Student: The target is a PE domain-containing protein from Nocardia: MPDNRHEPILPIPADLYRQTGRLYDRIIEFRDELNRIRSGHFDLADSPQSLAVDDLGEPIRPIDANSAALDALDKAEDQLGQVERAVDEARRFSGRLKLTDQADQQREGRLARQRRTERTR

The starting design is an antibody Fv: VH: EVQLLESGGGLVQPGGSLRLSCAASGFTFSAYGMAWVRQAPGKGLEWVSRIYGSGSTIHYADSVKGRFTISRDNSKNTLYLQMNSLRAEDTAVYYCAGDSRLGNSDGERYYNRVLAHWGQGTLVTVSS VL: DIQMTQSPSSLSASVGDRVTITCRASQSIRNNLAWYQQKPGKAPKLLIYKASNLLTGVPSRFSGSGSGTEFSLTISGLQPDDFATYYCQQDYSFPSTFGQGTKVEIK

Predicted complex (target, then binder):
Amino acid sequence: MPDNRHEPILPIPADLYRQTGRLYDRIIEFRDELNRIRSGHFDLADSPQSLAVDDLGEPIRPIDANSAALDALDKAEDQLGQVERAVDEARRFSGRLKLTDQADQQREGRLARQRRTERTR
Amino acid sequence: EVQLLESGGGLVQPGGSLRLSCAASGFTFSAYGMAWVRQAPGKGLEWVSRIYGSGSTIHYADSVKGRFTISRDNSKNTLYLQMNSLRAEDTAVYYCAGDSRLGNSDGERYYNRVLAHWGQGTLVTVSS
Amino acid sequence: DIQMTQSPSSLSASVGDRVTITCRASQSIRNNLAWYQQKPGKAPKLLIYKASNLLTGVPSRFSGSGSGTEFSLTISGLQPDDFATYYCQQDYSFPSTFGQGTKVEIK
Repeated sequence: MPDNRHEPILPIPADLYRQTGRLYDRIIEFRDELNRIRSGHFDLADSPQSLAVDDLGEPIRPIDANSAALDALDKAEDQLGQVERAVDEARRFSGRLKLTDQADQQREGRLARQRRTERTR
Repeated sequence: EVQLLESGGGLVQPGGSLRLSCAASGFTFSAYGMAWVRQAPGKGLEWVSRIYGSGSTIHYADSVKGRFTISRDNSKNTLYLQMNSLRAEDTAVYYCAGDSRLGNSDGERYYNRVLAHWGQGTLVTVSS
Repeated sequence: DIQMTQSPSSLSASVGDRVTITCRASQSIRNNLAWYQQKPGKAPKLLIYKASNLLTGVPSRFSGSGSGTEFSLTISGLQPDDFATYYCQQDYSFPSTFGQGTKVEIK
């Protein structure tokens, strides 16, 4: 029989659902930030005579370096969109879960024992 | 002024090949992704393919994978679609379309993957 | 792939009418939806991006709403210039699929 003092306290499924909701919102914020950065690179593309490239790497025209940056950022934004879709899929199932009444009672009992143990130290 | 001008459409037999071109002007071509969208007679729009500004990443619709090749020459401001193993169901008007930065007073919220610029299309007919 | 379903496929309306076209995505696309207008023999024209943002120069009688999986385009006070076919498109992930179109005809 497992020792109840060392068994993990189960999370409440609704709390995990809310946590992934906050994660979902953060992913949206990251996509928005990438789009702002891409917008800045589009502004640079409209003024190619304003750009130069340092001499620390292989030669590249400024317009080509800017295009490569835009493409990489566009790909990153699309990949975040795929992550967003996966998190949304997970949330459709996570939002349907709850603890059984028995598991909920066992969880409350473990929390109470944990609080007594911490106080006797 | 942004302009997209398609060419290369025509009549071709099933199993044949055709190459479409789209000449672009009025914007920094290499900065923007480009797409081909087709429309069969009397039917809706079907996205065919997209290529990123540098040409590094390419996407195809399942209906054309392995038969069509999108490419671009940024030194000539030209987009291409090589169409091989053509079928009757490929009969359509083919539009060249471009991602573009959308202009408004709050440019930070623009999402430029929408197709803001379109050519007038070129007809491809696949028939015996 | 994300499938986009428009309804109705066609409708008849009179000048001055209020019409609403709906678009449903097979999975959430947040607000990443665009609306296009196409007249016979012409290329499509972008009207609305990100579900509700009207492109500069598009008449204010056009409006878009929705998020997630359900979206609508509304034309308030239909004009002769508005008789066309309307398409939605998701720009959430590739392939950037279109709805099948809704033809708006004069009654």

How does it sit on the target?

Tutor: It has no reliably modelled position. Every structure and binding effect here is computed rather than measured. HC and LC mark the antibody's heavy and light chains, each numbered sequentially; residues without a chain label are the target's.

Student: Is there any binding benefit from HC S30I with HC Y52S?

Tutor: Yes, a predicted benefit, and both swaps carry forward. The antibody now settles against the target's helices. HC I30, in CDR-H1, rests on I63 and S67, while HC S52, in CDR-H2, hydrogen-bonds to D71. A small hydroxyl may fit there better than a bulky ring, though either swap could be responsible.

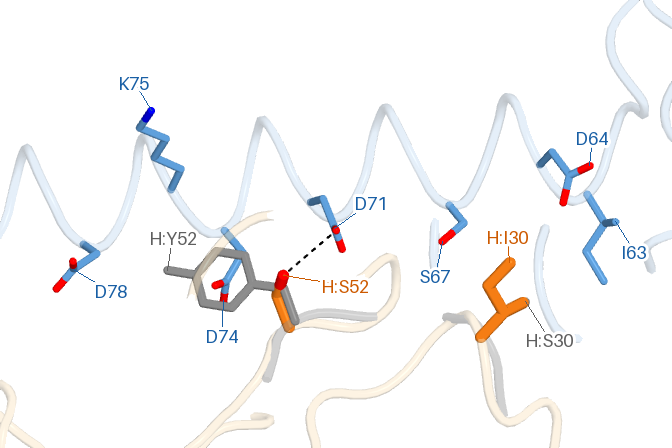
HC Y52S and HC S30I near I63, S67 and D71, with old side chains gray, new ones orange and target residues blue. Here and below, any dashes link polar atoms that lie close in one sampled model; some don't hold up in repeat predictions, and the text doesn't count them.

Student: How does affinity change with HC N112T and LC Y92Q?

Tutor: Predicted affinity holds about steady, so neither is kept. HC 112 loses only glancing contact with R38 and F42. Glutamine at LC 92 retains the hydrogen bond to E84 and trades packing on R85 for hydrogen bonds to R31, perhaps an even exchange.

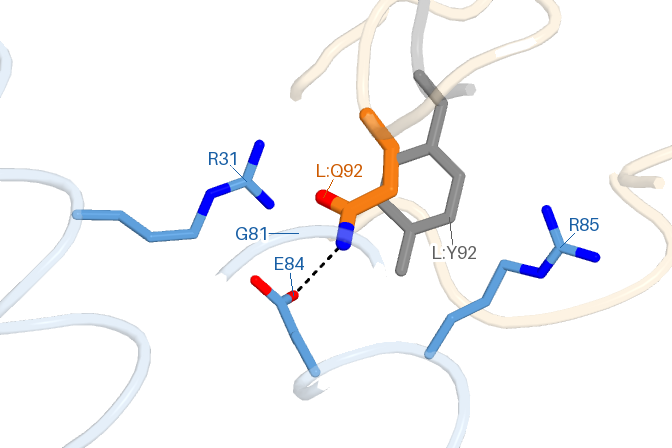
LC Y92Q beside R31, E84 and R85.

Student: Evaluate HC S54L with HC N112W: better binder, worse, or equivalent?

Tutor: A far better predicted binder, and now the best design so far. Leucine at HC 54 gives up serine's side-chain hydrogen bond to D71 but keeps the backbone one, and spreads across S67, A68 and D71. HC W112 finds no lasting contact, so leucine covering the helix surface is the likelier explanation.

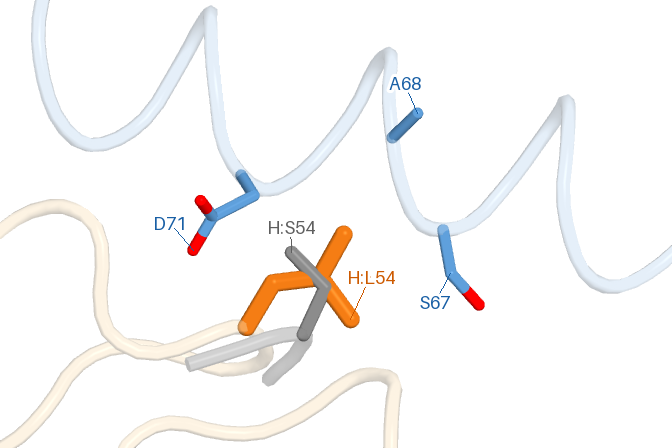
HC S54L beside S67, A68 and D71.

Student: Is binding preserved with HC Y111L and LC S93P?

Tutor: Yes, essentially preserved in the prediction; neither is adopted. Leucine lies against R38 and F42 as tyrosine does, suggesting the ring is dispensable. Proline keeps contact with R85 and adds G81, while neighboring LC Y92 loses its hold on E84 and R85.

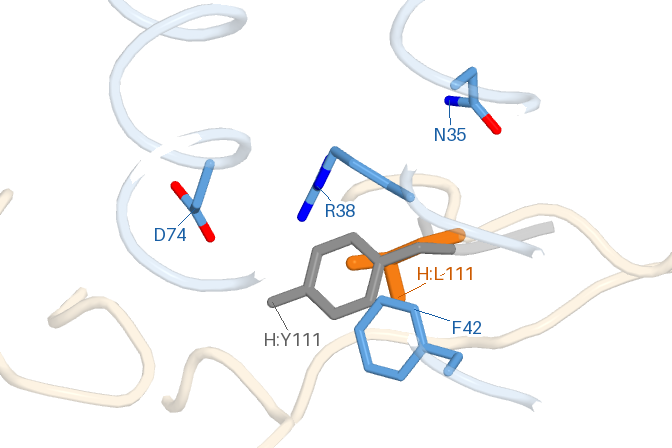
HC Y111L near R38 and F42.

Student: Any benefit from HC S52I with HC G55M?

Tutor: None. The pair is a large predicted liability. HC S52's hydrogen bond to D71 needs a hydroxyl that isoleucine lacks, and methionine adds bulk where glycine just grazes D71. Either could disturb the loop, but this candidate has no dependable pose to inspect.

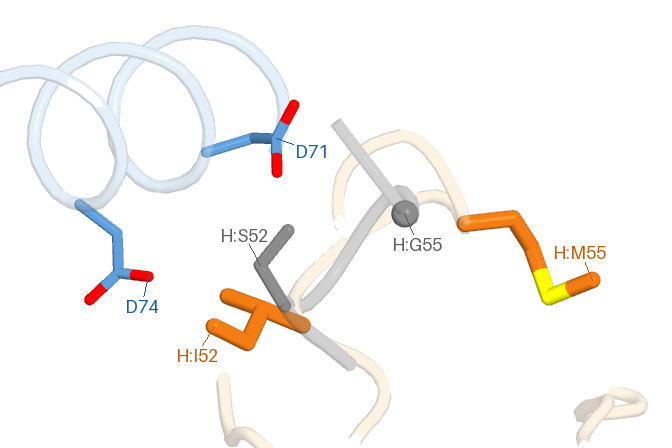
HC S52I and HC G55M with D71 and D74.

Student: What happens to affinity with HC Y32H and HC Y110M?

Tutor: Predicted affinity stays about level, and neither carries forward. Histidine takes over tyrosine's packing against F42. Methionine keeps contact with N35 and R36 and also reaches D32. Both sites seem to tolerate another side chain covering similar ground.

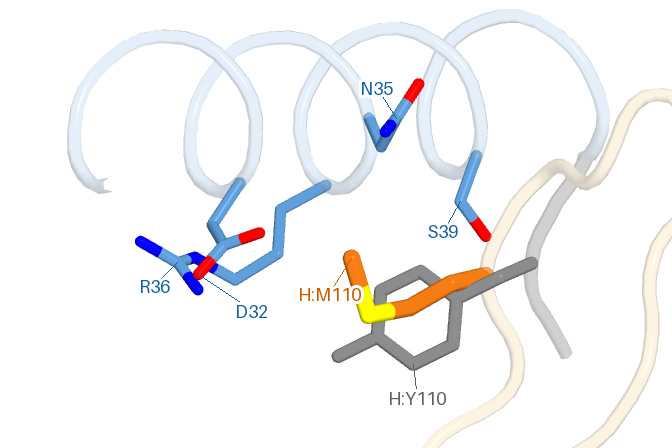
HC Y110M near D32, N35 and R36.

Student: Is HC S52Y with HC T57S better, worse, or equivalent?

Tutor: A far worse binder, as modelled. Tyrosine lies against L70, D71 and D74 but loses serine's hydrogen bond to D71. HC S57 gains a hydrogen bond to D74 and contact with K75. The added contacts apparently cannot replace serine's fit at HC 52.

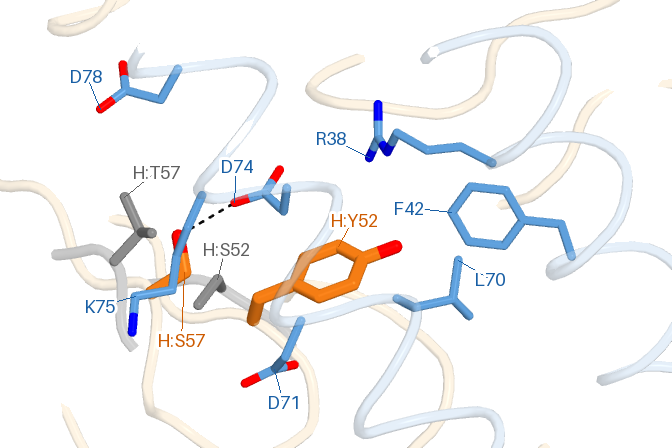
HC S52Y and HC T57S near L70, D71, D74 and K75.

Student: Does binding hold up with HC S52L and HC L54F?

Tutor: No, predicted binding is greatly reduced. The swaps remove the hydroxyl that bonds to D71 and enlarge the side chain lying on S67 and A68. Crowding is plausible, but with no trustworthy pose it remains a guess.

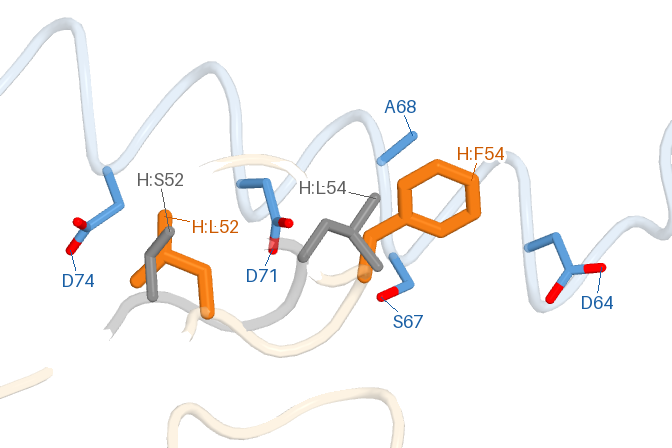
HC L54F and HC S52L with S67, A68, D71 and D74.

Student: Does HC S52H with HC Y111V bring any benefit?

Tutor: None; it is a predicted liability. Histidine still hydrogen-bonds to D71, while valine keeps F42 but no longer reaches R38. Retaining that bond may explain why the loss is milder than in the previous candidate.

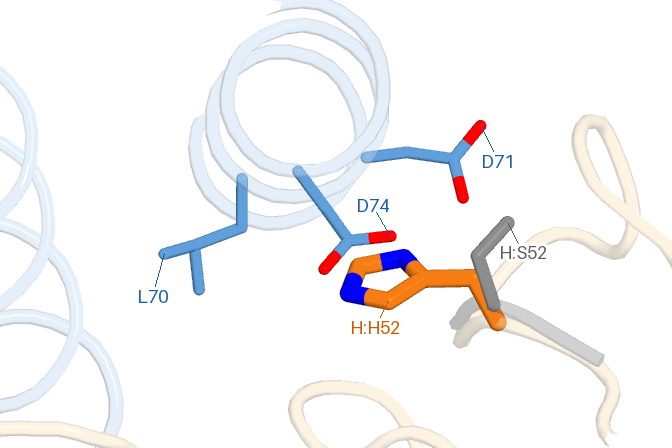
HC S52H beside L70, D71 and D74.

Student: Describe the affinity change from HC S52Y, HC G55N and HC Y111M.

Tutor: Predicted affinity falls sharply. Tyrosine bonds to D74 instead of D71, and HC S56 loses its backbone bond to D71 too. Neither HC N55 nor HC M111 makes stable contact, so packing on R38 and F42 also suffers.

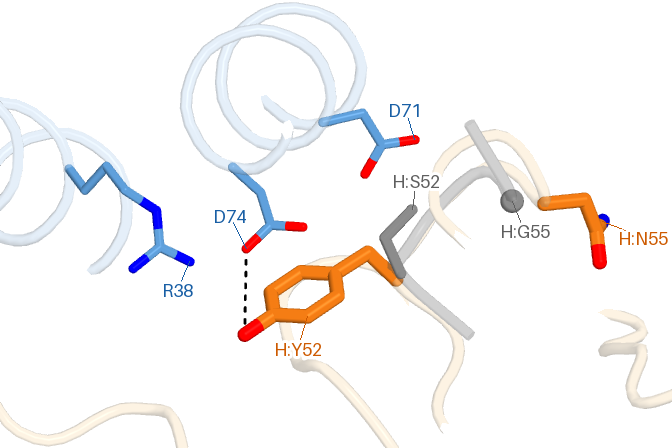
HC S52Y and HC G55N near R38, D71 and D74.

Student: How does HC S52R with HC R113Y rate?

Tutor: As a far worse predicted binder, without a credible pose. In the best design so far, HC R113 forms salt bridges with D74 and E77. Tyrosine cannot supply that charge, and arginine at HC 52 may be too long for serine's place.

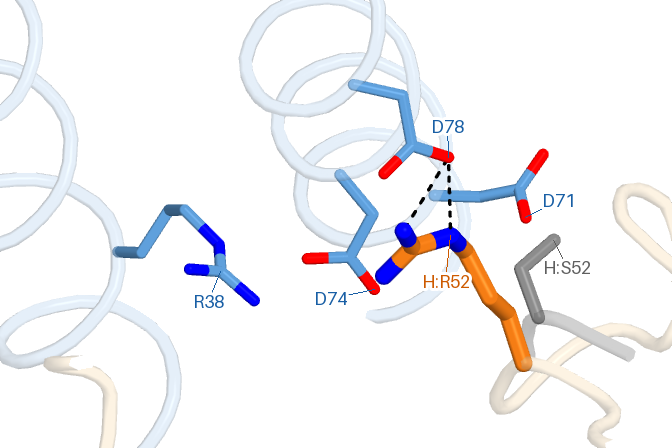
HC S52R with R38, D71, D74 and D78.

Student: Is binding preserved when HC S52R comes with LC N32D?

Tutor: No, it is predicted to drop steeply. Arginine gains a salt bridge to D74, but hydrogen bonds from HC 52 and HC S56 to D71 disappear, as does HC H59's to D78. LC D32 only brushes R31. Complementary charge seems a poor substitute for those bonds.

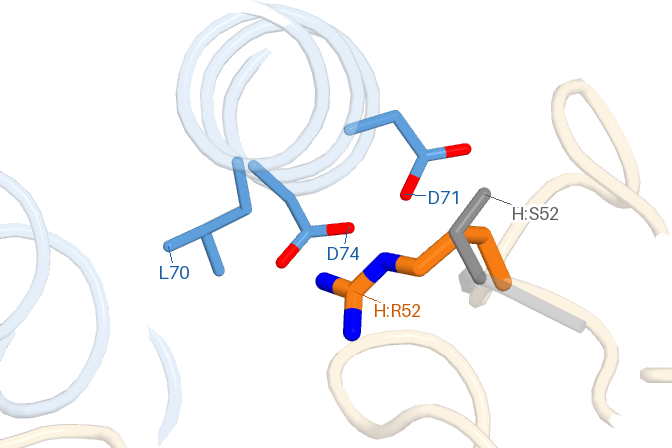
HC S52R beside L70, D71 and D74.

Student: Any benefit from HC I30N, HC S52Y and LC R30P?

Tutor: None. They are a severe predicted liability, leaving the antibody's placement uncertain. The swaps replace an isoleucine touching S67, the serine bonded to D71, and an arginine that lies on I28 and pairs with E84. Their separate costs are unknown.

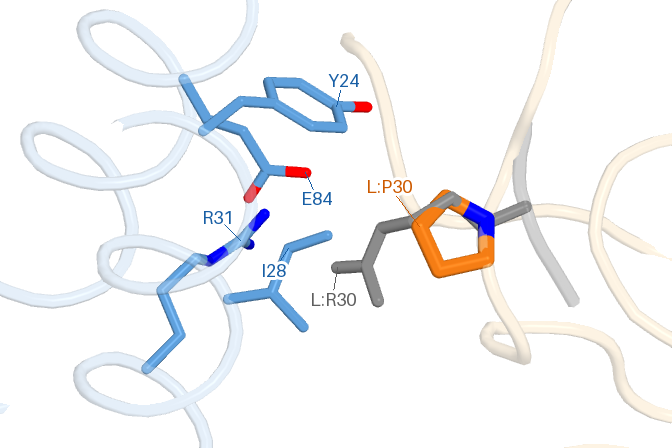
LC R30P with I28, R31 and E84.

Student: How does affinity respond to HC I30S, HC R101K and LC N32W?

Tutor: Predicted affinity rises, making this the best design so far. The restored HC S30 hydrogen-bonds to S67, so isoleucine is not essential there. HC K101 keeps arginine's contact with F42 and salt bridges to D43 and D46. LC W32 rests against R31, where asparagine has no steady contact. A broad aromatic ring suits arginine's flat, charged end, but no swap is tested alone.

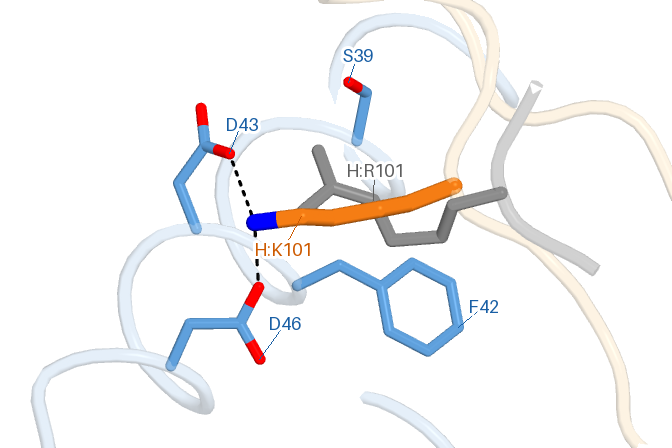
HC R101K near F42, D43 and D46.

Student: Evaluate HC L54S, HC Y110E and LC W32N.

Tutor: A far worse binder in the prediction. Serine regains its hydrogen bond to D71 but abandons S67 and A68. Glutamate loses tyrosine's contact with N35, and asparagine lets go of R31. All three shed packing, which probably explains the loss.

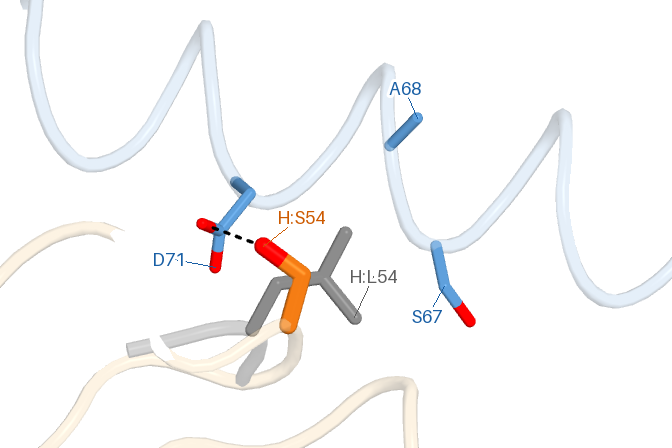
HC L54S beside S67, A68 and D71.

Student: Is binding preserved with HC G53R and LC Y92H?

Tutor: No, predicted binding is reduced. Arginine adds salt bridges to D71 and D74, and histidine retains contact with E84 and R85, so the local contacts don't explain it. The pose shifts, however, and HC T28 and HC Y32 lose hydrogen bonds to A45 and D46, which may outweigh the gains.

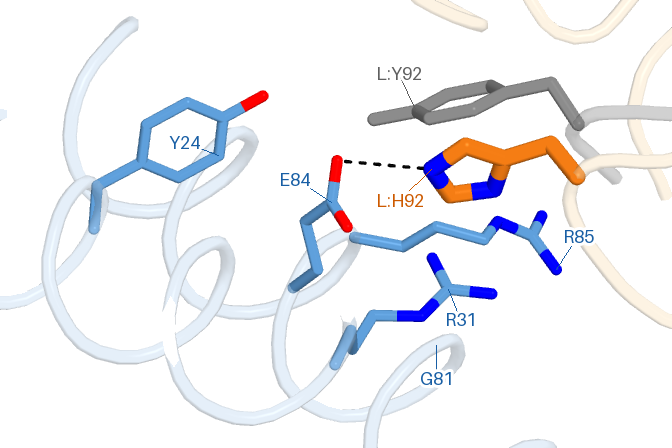
LC Y92H near R31, E84 and R85.

Student: Any benefit from HC D99L with HC K101L?

Tutor: None; the predicted cost is large. Neither leucine holds onto the target. Removing HC D99's negative charge near D74 might ease repulsion, but losing HC K101's salt bridges to D43 and D46, and its contact with F42, probably matters more.

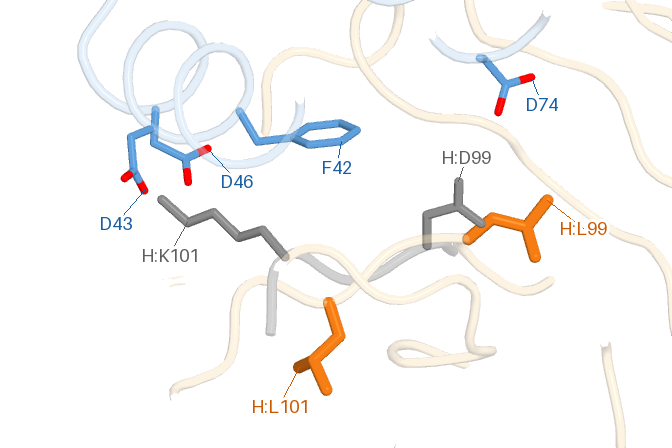
HC K101L and HC D99L near F42, D43, D46 and D74.

Student: Which design is best overall?

Tutor: The one carrying HC Y52S, HC S54L, HC R101K, HC N112W and LC N32W. It has a confidently modelled interface and is predicted to bind far better than the start: VH: EVQLLESGGGLVQPGGSLRLSCAASGFTFSAYGMAWVRQAPGKGLEWVSRISGLGSTIHYADSVKGRFTISRDNSKNTLYLQMNSLRAEDTAVYYCAGDSKLGNSDGERYYWRVLAHWGQGTLVTVSS VL: DIQMTQSPSSLSASVGDRVTITCRASQSIRNWLAWYQQKPGKAPKLLIYKASNLLTGVPSRFSGSGSGTEFSLTISGLQPDDFATYYCQQDYSFPSTFGQGTKVEIK

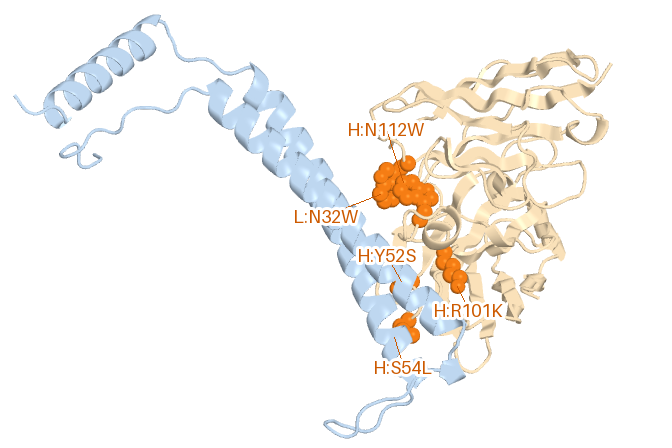
The final complex, with the target pale blue, the binder pale orange and side chains that differ from the start as orange spheres.

Student: What does this target want from a binder?

Tutor: The predictions favor a CDR-H2 that hydrogen-bonds closely around D71, with small serine at HC 52, glycine at HC 53, and leucine at HC 54 covering S67 and A68. They favor positive side chains at HC 101, facing D43 and D46, at HC 113, facing E77, and at LC 30, facing E84. Packing completes the interface: tryptophan at LC 32 against R31, and tyrosine or leucine at HC 111 spanning R38 and F42.

They argue against stripping away those charges or that packing, and against forcing arginine into HC 52 or HC 53 for a salt bridge. Above all, avoid bulk at HC 52: every candidate that enlarges the serine fares worse, although each carries other swaps too.